Scientist: A tryptophan sits just ahead of the paired cysteines in this target, a thiol-disulfide isomerase or thioredoxin from Sphingomonadales.

The target sequence is: MPLPARSEIALLLALSVAACDKPKPAAPQEQAAAPVAAPEPPAFTGAADTRNKGQAAPAIPFTNPDGGPATLATFRGKPLLVNLWATWCAPCVAEMPALDRLAVRDKARMNVIVVSQDLAGKRAVDPFFAKQKFAALQPYLDKQNVLMTALKTENLPTTVLYDARGKEVWRVNGALDWDGDAAKALIDGAI

The starting minibinder, 90 residues long, is: PEHLFRALEDAIARGDLQGIVDALAELFYFLHNAGTKEDEERVRRRMVGYFERQPGADARSLARKFQEAAQSNRIFQLILQSVNYARRQM

In silico complex, binder last:
């Protein structure tokens, strides 16, 4: 026969909490209704940031997936999309599957790299990549955060498009659906 | 977790900048995976004490930011800034 405890289930549902990961804690929890997506990180909604257009890509090295030194200059000759992320950054993690699909789809037209800002380096990043099984993305590392410093950004994710000559075209501060129409327009307009 | 806090305290006491970097990186990893609000507050208090003793505008700014961090969500960003501060002193 059916369970008589239907009211106990209703009590759990009455907690009324929004399910947005890492929300700003200043607001009460809205956990009763279906969660509304958290606002995007600041200043990128609907537009790329072109204030740094023409600036040269930083020359300072970071780390290849194989452990050797990497520089952005090695990607000259093709447009380059550089994504700064970290394993502890929930919006970074959320956008990476779409970045992986973009990297596969646009392989002939541009390079896409994701560069971890994790202080723990491989210790944090390798287990994440082992679980995710990306088709194209590879674990570039920047334990020293030299790219965040050189790009003068304190926010993750930060995504920068460089042209084939290594000059900034635009950047996006915060998460974007890289498989969506807005991202497609930004990329097609630039390459 | 107590050994991570002792490592930070010991590195601060010796003026060991690399030890501070290493201890903060381990505390960061611990806080993200298993830390409590109490653990975050403990790091916050230690970092206030550390930066109040350092000369210069960058140290004063970090001390103030840690003092004003009523919201635990900012602790990770401030720990990163602290690591980068310590690296610049080396």

How does the binder meet that tryptophan?

Colleague: Every structure and binding effect here is computed, not measured. The target's W88 touches the binder's F28 and H32, on helix 2, and L80, on helix 5. Binder residues A25, F28, L80 and V83 gather around target L119. Binder E26 forms a salt bridge with target R123, Y29 lies against target R123 and A124, and R87 hydrogen-bonds to target Q144 and the K143 backbone.

Scientist: I need a binder at least as good as this starting baseline. Does R46→K clear that bar?

Colleague: Yes, it roughly matches it in predicted binding. The mutation keeps a positive charge on helix 3, where neither side chain has a lasting target contact, although the binder shifts. A tie leaves the baseline unchanged.

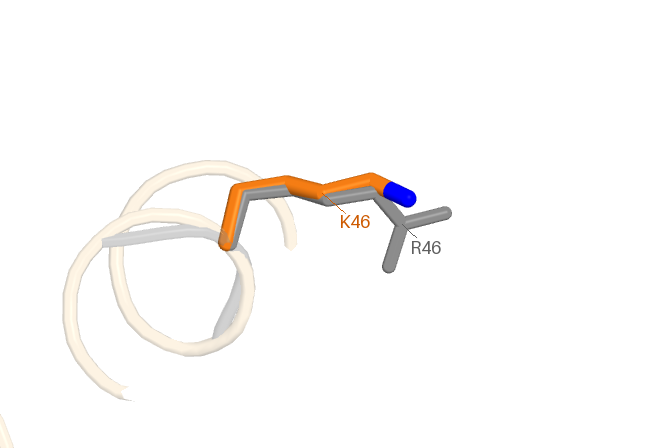
R46→K, with the old side chain gray and the new one orange; target residues, blue in close-ups, are too distant to appear. Here and below, any dashes link polar atoms that lie close in one sampled model; the text follows the consensus of the predictions, so the two can differ.

Scientist: Would Q71→T compromise the binder's hold?

Colleague: Unlikely; the hold is predicted to tighten, and this design becomes the baseline. Neither residue at this loop position steadily touches the target, but binder Q77 gains a contact with target N155. The short, branched threonine may act indirectly, by influencing how the loop leads into helix 5.

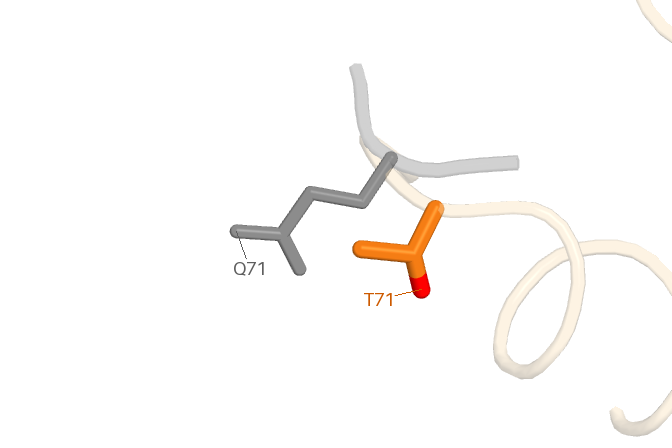
Q71→T, with no target residue near enough to draw.

Scientist: Does R87→T improve binding, or is it a liability?

Colleague: It's a large predicted liability, so R87 stays. In the baseline, this helix 5 arginine rests against target Q144 and hydrogen-bonds to its backbone. With threonine, the binder cannot be placed reliably, so its contacts are unknown. Threonine may simply be too short to reach that target loop.

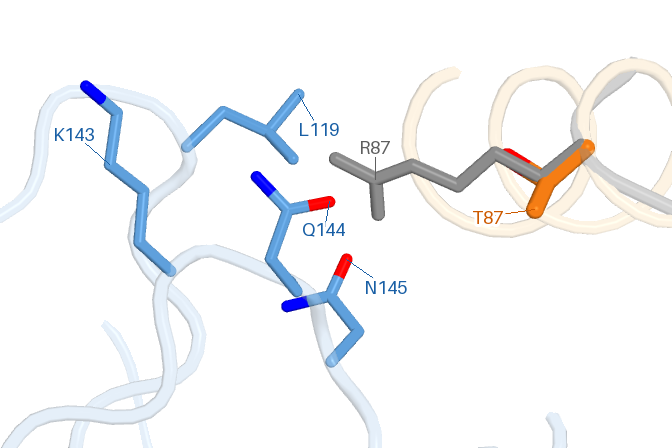
R87→T laid onto the baseline's pose, beside target L119, K143, Q144 and N145.

Scientist: Should I prioritize H32→F when choosing which binders to make?

Colleague: No, deprioritize it; predicted binding falls, and H32 stays. Both rings lie against target W88, so the contacts don't explain the loss. Phenylalanine lacks histidine's polar nitrogens, which may suit this part of helix 2 better.

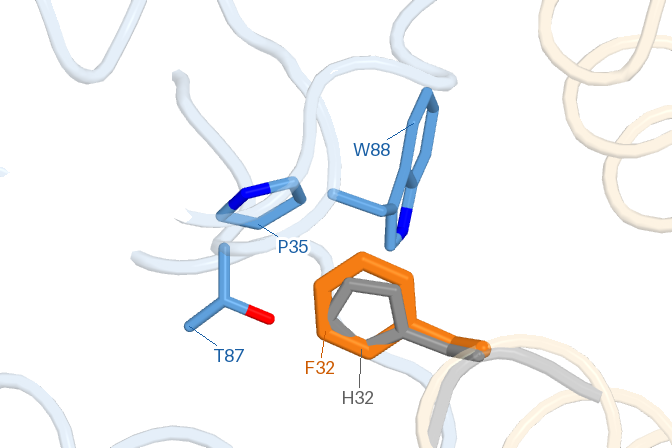
H32→F, with target P35, T87 and W88.

Scientist: Is the Q81→Y design at least as good as the baseline?

Colleague: No, it's predicted to fall short and is dropped. On helix 5, glutamine leans on target E154 and hydrogen-bonds to its backbone. Tyrosine keeps the bond but loses the packing, and binder Q77 parts from target N155. The rigid, bulky ring probably fits this polar loop less well.

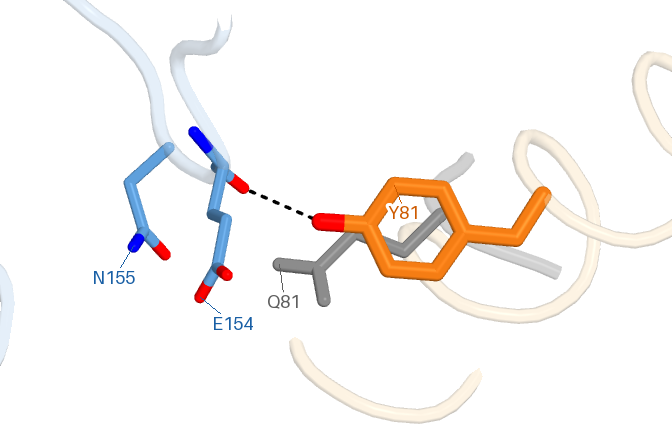
Q81→Y, beside target E154 and N155.

Scientist: Is R74→A likely to loosen the grip?

Colleague: No, the modelled grip tightens, and A74 joins T71 in the baseline. Arginine's hydrogen bond to target N155 disappears, and alanine has no lasting contact of its own, but binder Q77 now meets target L156. Alanine favors helices, and removing a long, flexible side chain may let helix 5 settle better. A hydrogen bond doesn't always repay the cost of immobilizing its donor.

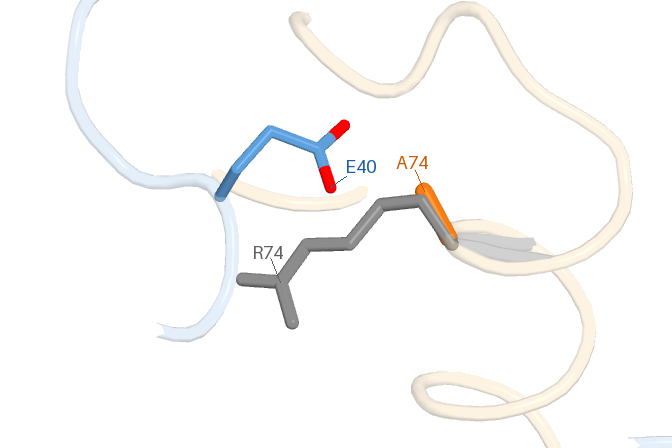
R74→A, with target E40.

Scientist: Is F28→L an improvement or a liability?

Colleague: It greatly improves predicted binding and is carried forward. Phenylalanine touches both W88 and L119 of the target, while leucine keeps only W88. However, the binder shifts, and its H32, a turn along helix 2, now nestles against target T87 and hydrogen-bonds to its backbone. I infer that the smaller hydrophobic side chain lets the helix seat more snugly.

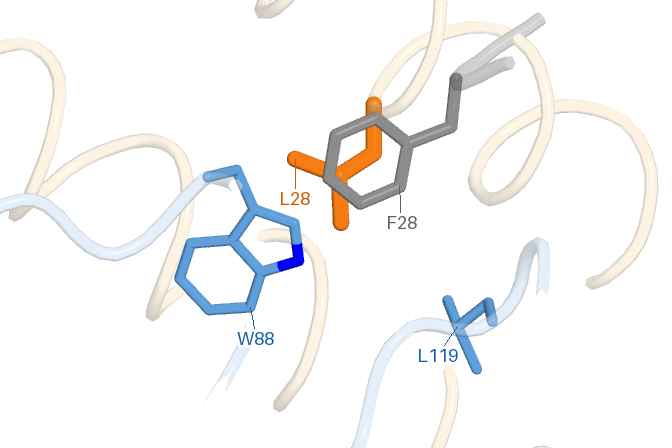
F28→L, with target W88 and L119.

Scientist: Does Q81→A deserve priority?

Colleague: Not particularly; computed binding is about unchanged, so Q81 stays. Alanine gives up glutamine's contacts with target E154 and its hydrogen bond to target N155, and the binder moves. Those interactions seem dispensable. Tyrosine's trouble may therefore be bulk, though that comparison uses an earlier baseline.

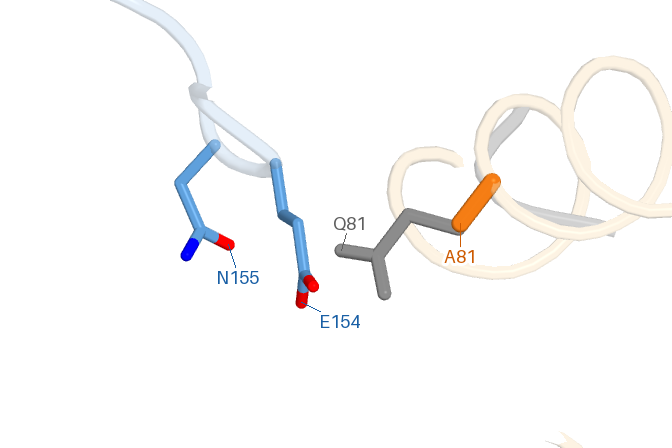
Q81→A, next to target E154 and N155.

Scientist: Does K37→R meet the bar set by the baseline?

Colleague: Yes, it's predicted to match it, without displacing it. The binder's placement changes, but neither positively charged side chain engages the target consistently from this spot on helix 3.

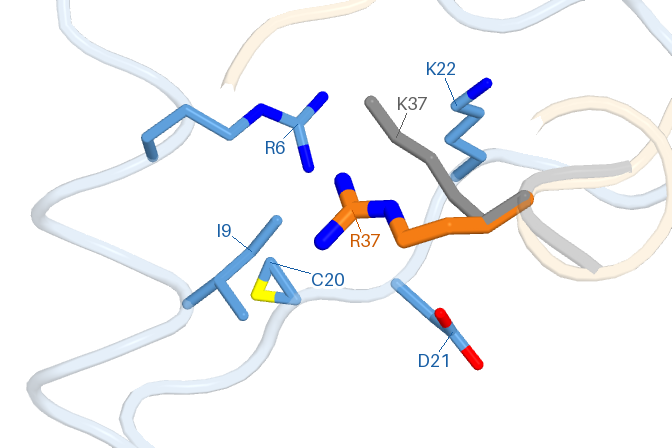
K37→R, with target R6, I9, C20, D21 and K22.

Scientist: Would L80→M weaken the hold?

Colleague: Unlikely; the expected hold is about the same, and L80 remains. Leucine reaches from helix 5 to target W88, L119 and M148. Methionine trades L119 for target L156 as the binder shifts, and binder Q77 picks up target N155. This hydrophobic patch apparently accepts either a branched or a more flexible nonpolar side chain.

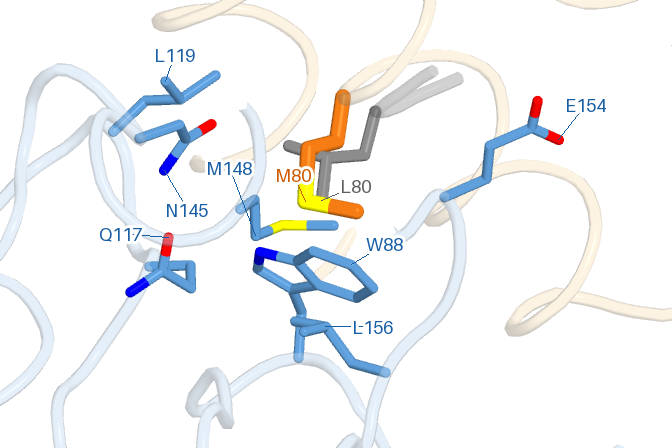
L80→M, among target residues including W88, L119, M148 and L156.

Scientist: Does K37→Q help binding or hurt it?

Colleague: Neither; it's predicted to be neutral and isn't kept. The binder shifts, but glutamine, like lysine, finds no stable partner on the target. Together with the arginine design, this suggests that the charge here matters little.

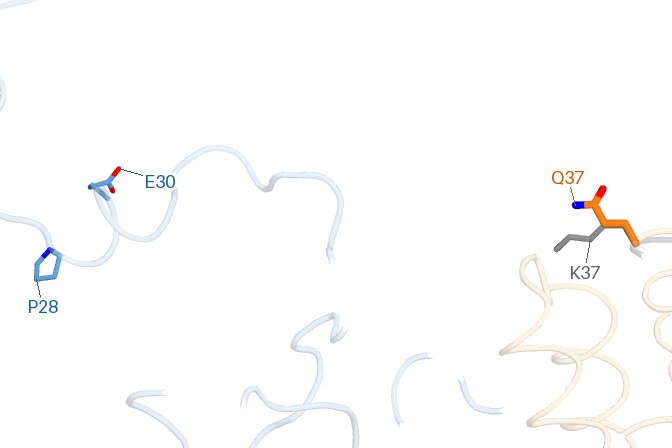
K37→Q, with target P28 and E30.

Scientist: Should Y29→F move up my list?

Colleague: There's no particular reason; modelled binding is about the same, so Y29 stays. Either ring on helix 2 lies against target A120, R123 and A124, despite a change in placement. The ring seems to supply the packing, with little owed to tyrosine's hydroxyl.

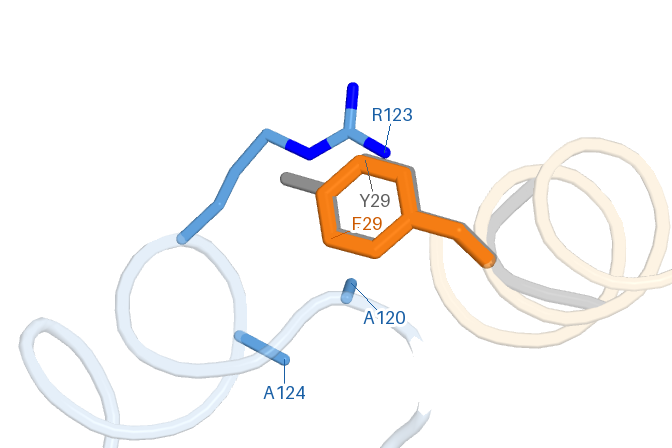
Y29→F, beside target A120, R123 and A124.

Scientist: Does F76→Y keep up with the baseline?

Colleague: Yes, the two are about level in predicted binding, and F76 is retained. This helix 5 position touches target W88 with either ring. The added hydroxyl appears to be accommodated without gaining a partner.

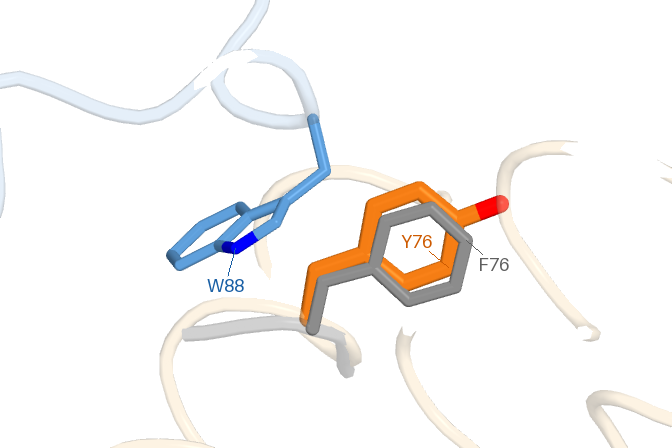
F76→Y, with target W88.

Scientist: Would F76→M compromise the hold?

Colleague: Probably not; the computed hold is similar, and the baseline stands. The binder moves, but methionine still meets target W88. Nonpolar contact with the tryptophan's broad surface seems sufficient here, even without an aromatic partner.

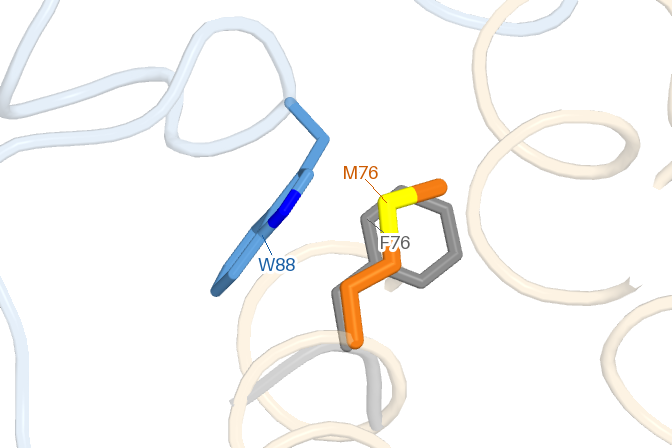
F76→M, beside target W88.

Scientist: Is T36→L a benefit or a liability?

Colleague: Neither, by prediction, so T36 stays. This binder loop residue makes no persistent target contact before or after, although the placement changes. Extra hydrophobic surface presumably offers little with nothing to bury it against.

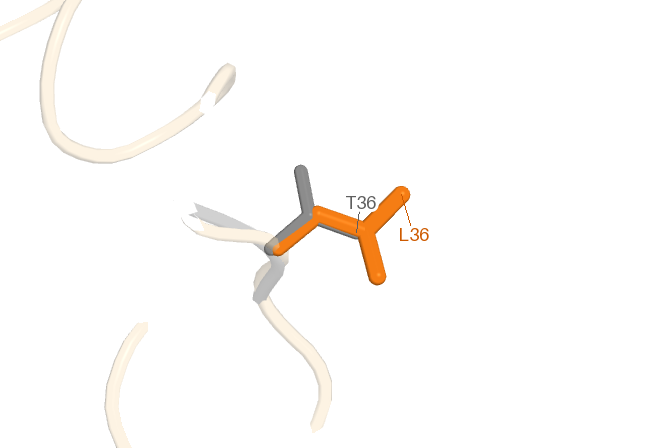
T36→L, with no target residue within drawing distance.

Scientist: Should I favor making K65→G?

Colleague: Not especially; expected binding is about unchanged, and K65 remains. Lysine on helix 4 only grazes target E154, and in the shifted complex glycine just brushes target A37, A38 and P39. Such glancing contacts probably contribute little. Glycine tends to destabilize helices, but no cost shows here.

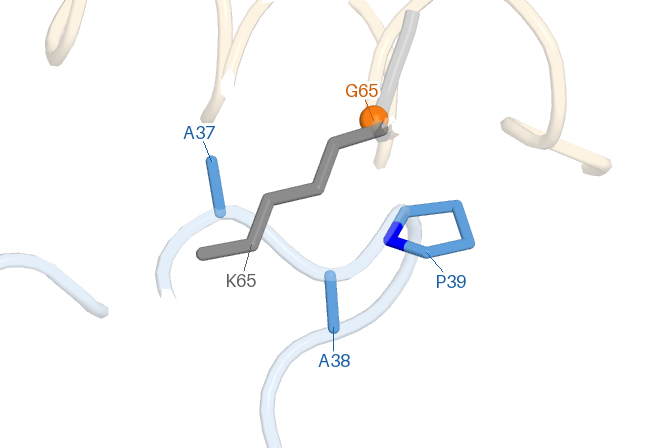
K65→G, with target A37, A38 and P39.

Scientist: Does R87→W clear the baseline's bar?

Colleague: Yes, it about matches it in predicted binding, which leaves R87 in place. Arginine's hydrogen bonds to target Q144 go, as does the bond from binder N84 to target N145. Instead, the binder shifts and tryptophan spreads over target L119, Q144 and N145. Broader packing plausibly offsets the lost bonds, something the small threonine may be unable to do.

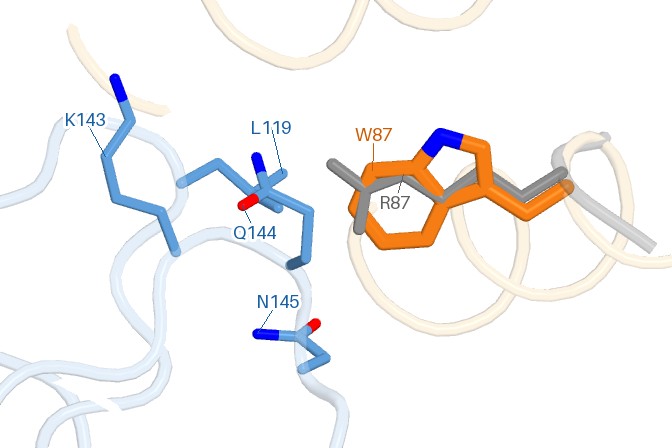
R87→W, with target L119, K143, Q144 and N145.

Scientist: Which design comes out best overall?

Colleague: The one carrying Q71→T, R74→A and F28→L. It's predicted to bind far better than the start, and its interface is modelled with confidence.

Its sequence is: PEHLFRALEDAIARGDLQGIVDALAELLYFLHNAGTKEDEERVRRRMVGYFERQPGADARSLARKFQEAATSNAIFQLILQSVNYARRQM

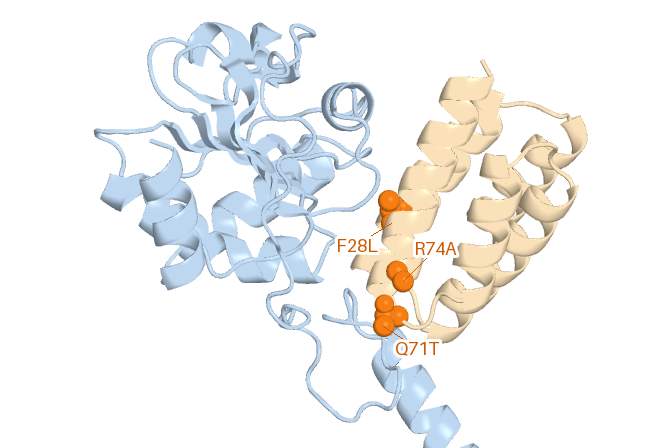
The final complex, with the target pale blue, the binder pale orange, and binder L28, T71 and A74 as orange spheres.

Scientist: So what does this target want from a binder?

Colleague: The predictions favor a largely hydrophobic face on helices 2 and 5. Binder L28, H32, F76, Q77 and L80 surround target W88, while A25, L80 and V83 cover target L119. Leucine is strongly preferred to phenylalanine at binder position 28, and histidine, which can bond to the target's T87 backbone, is preferred at 32. There is latitude elsewhere: leucine or methionine at 80, tyrosine or phenylalanine at 29, and either of those rings or methionine at 76.

Polar contacts border that face, including binder E26 with target R123 and binder Q77 with the target's L156 backbone, though no mutation probes either directly. Binder position 87 appears to need a large side chain that reaches target Q144, whether arginine or tryptophan. Threonine at 71 and alanine at 74 are favored without steady contacts of their own. The predictions argue against threonine at 87, phenylalanine at 28 or 32, and tyrosine at 81, where glutamine or alanine serves.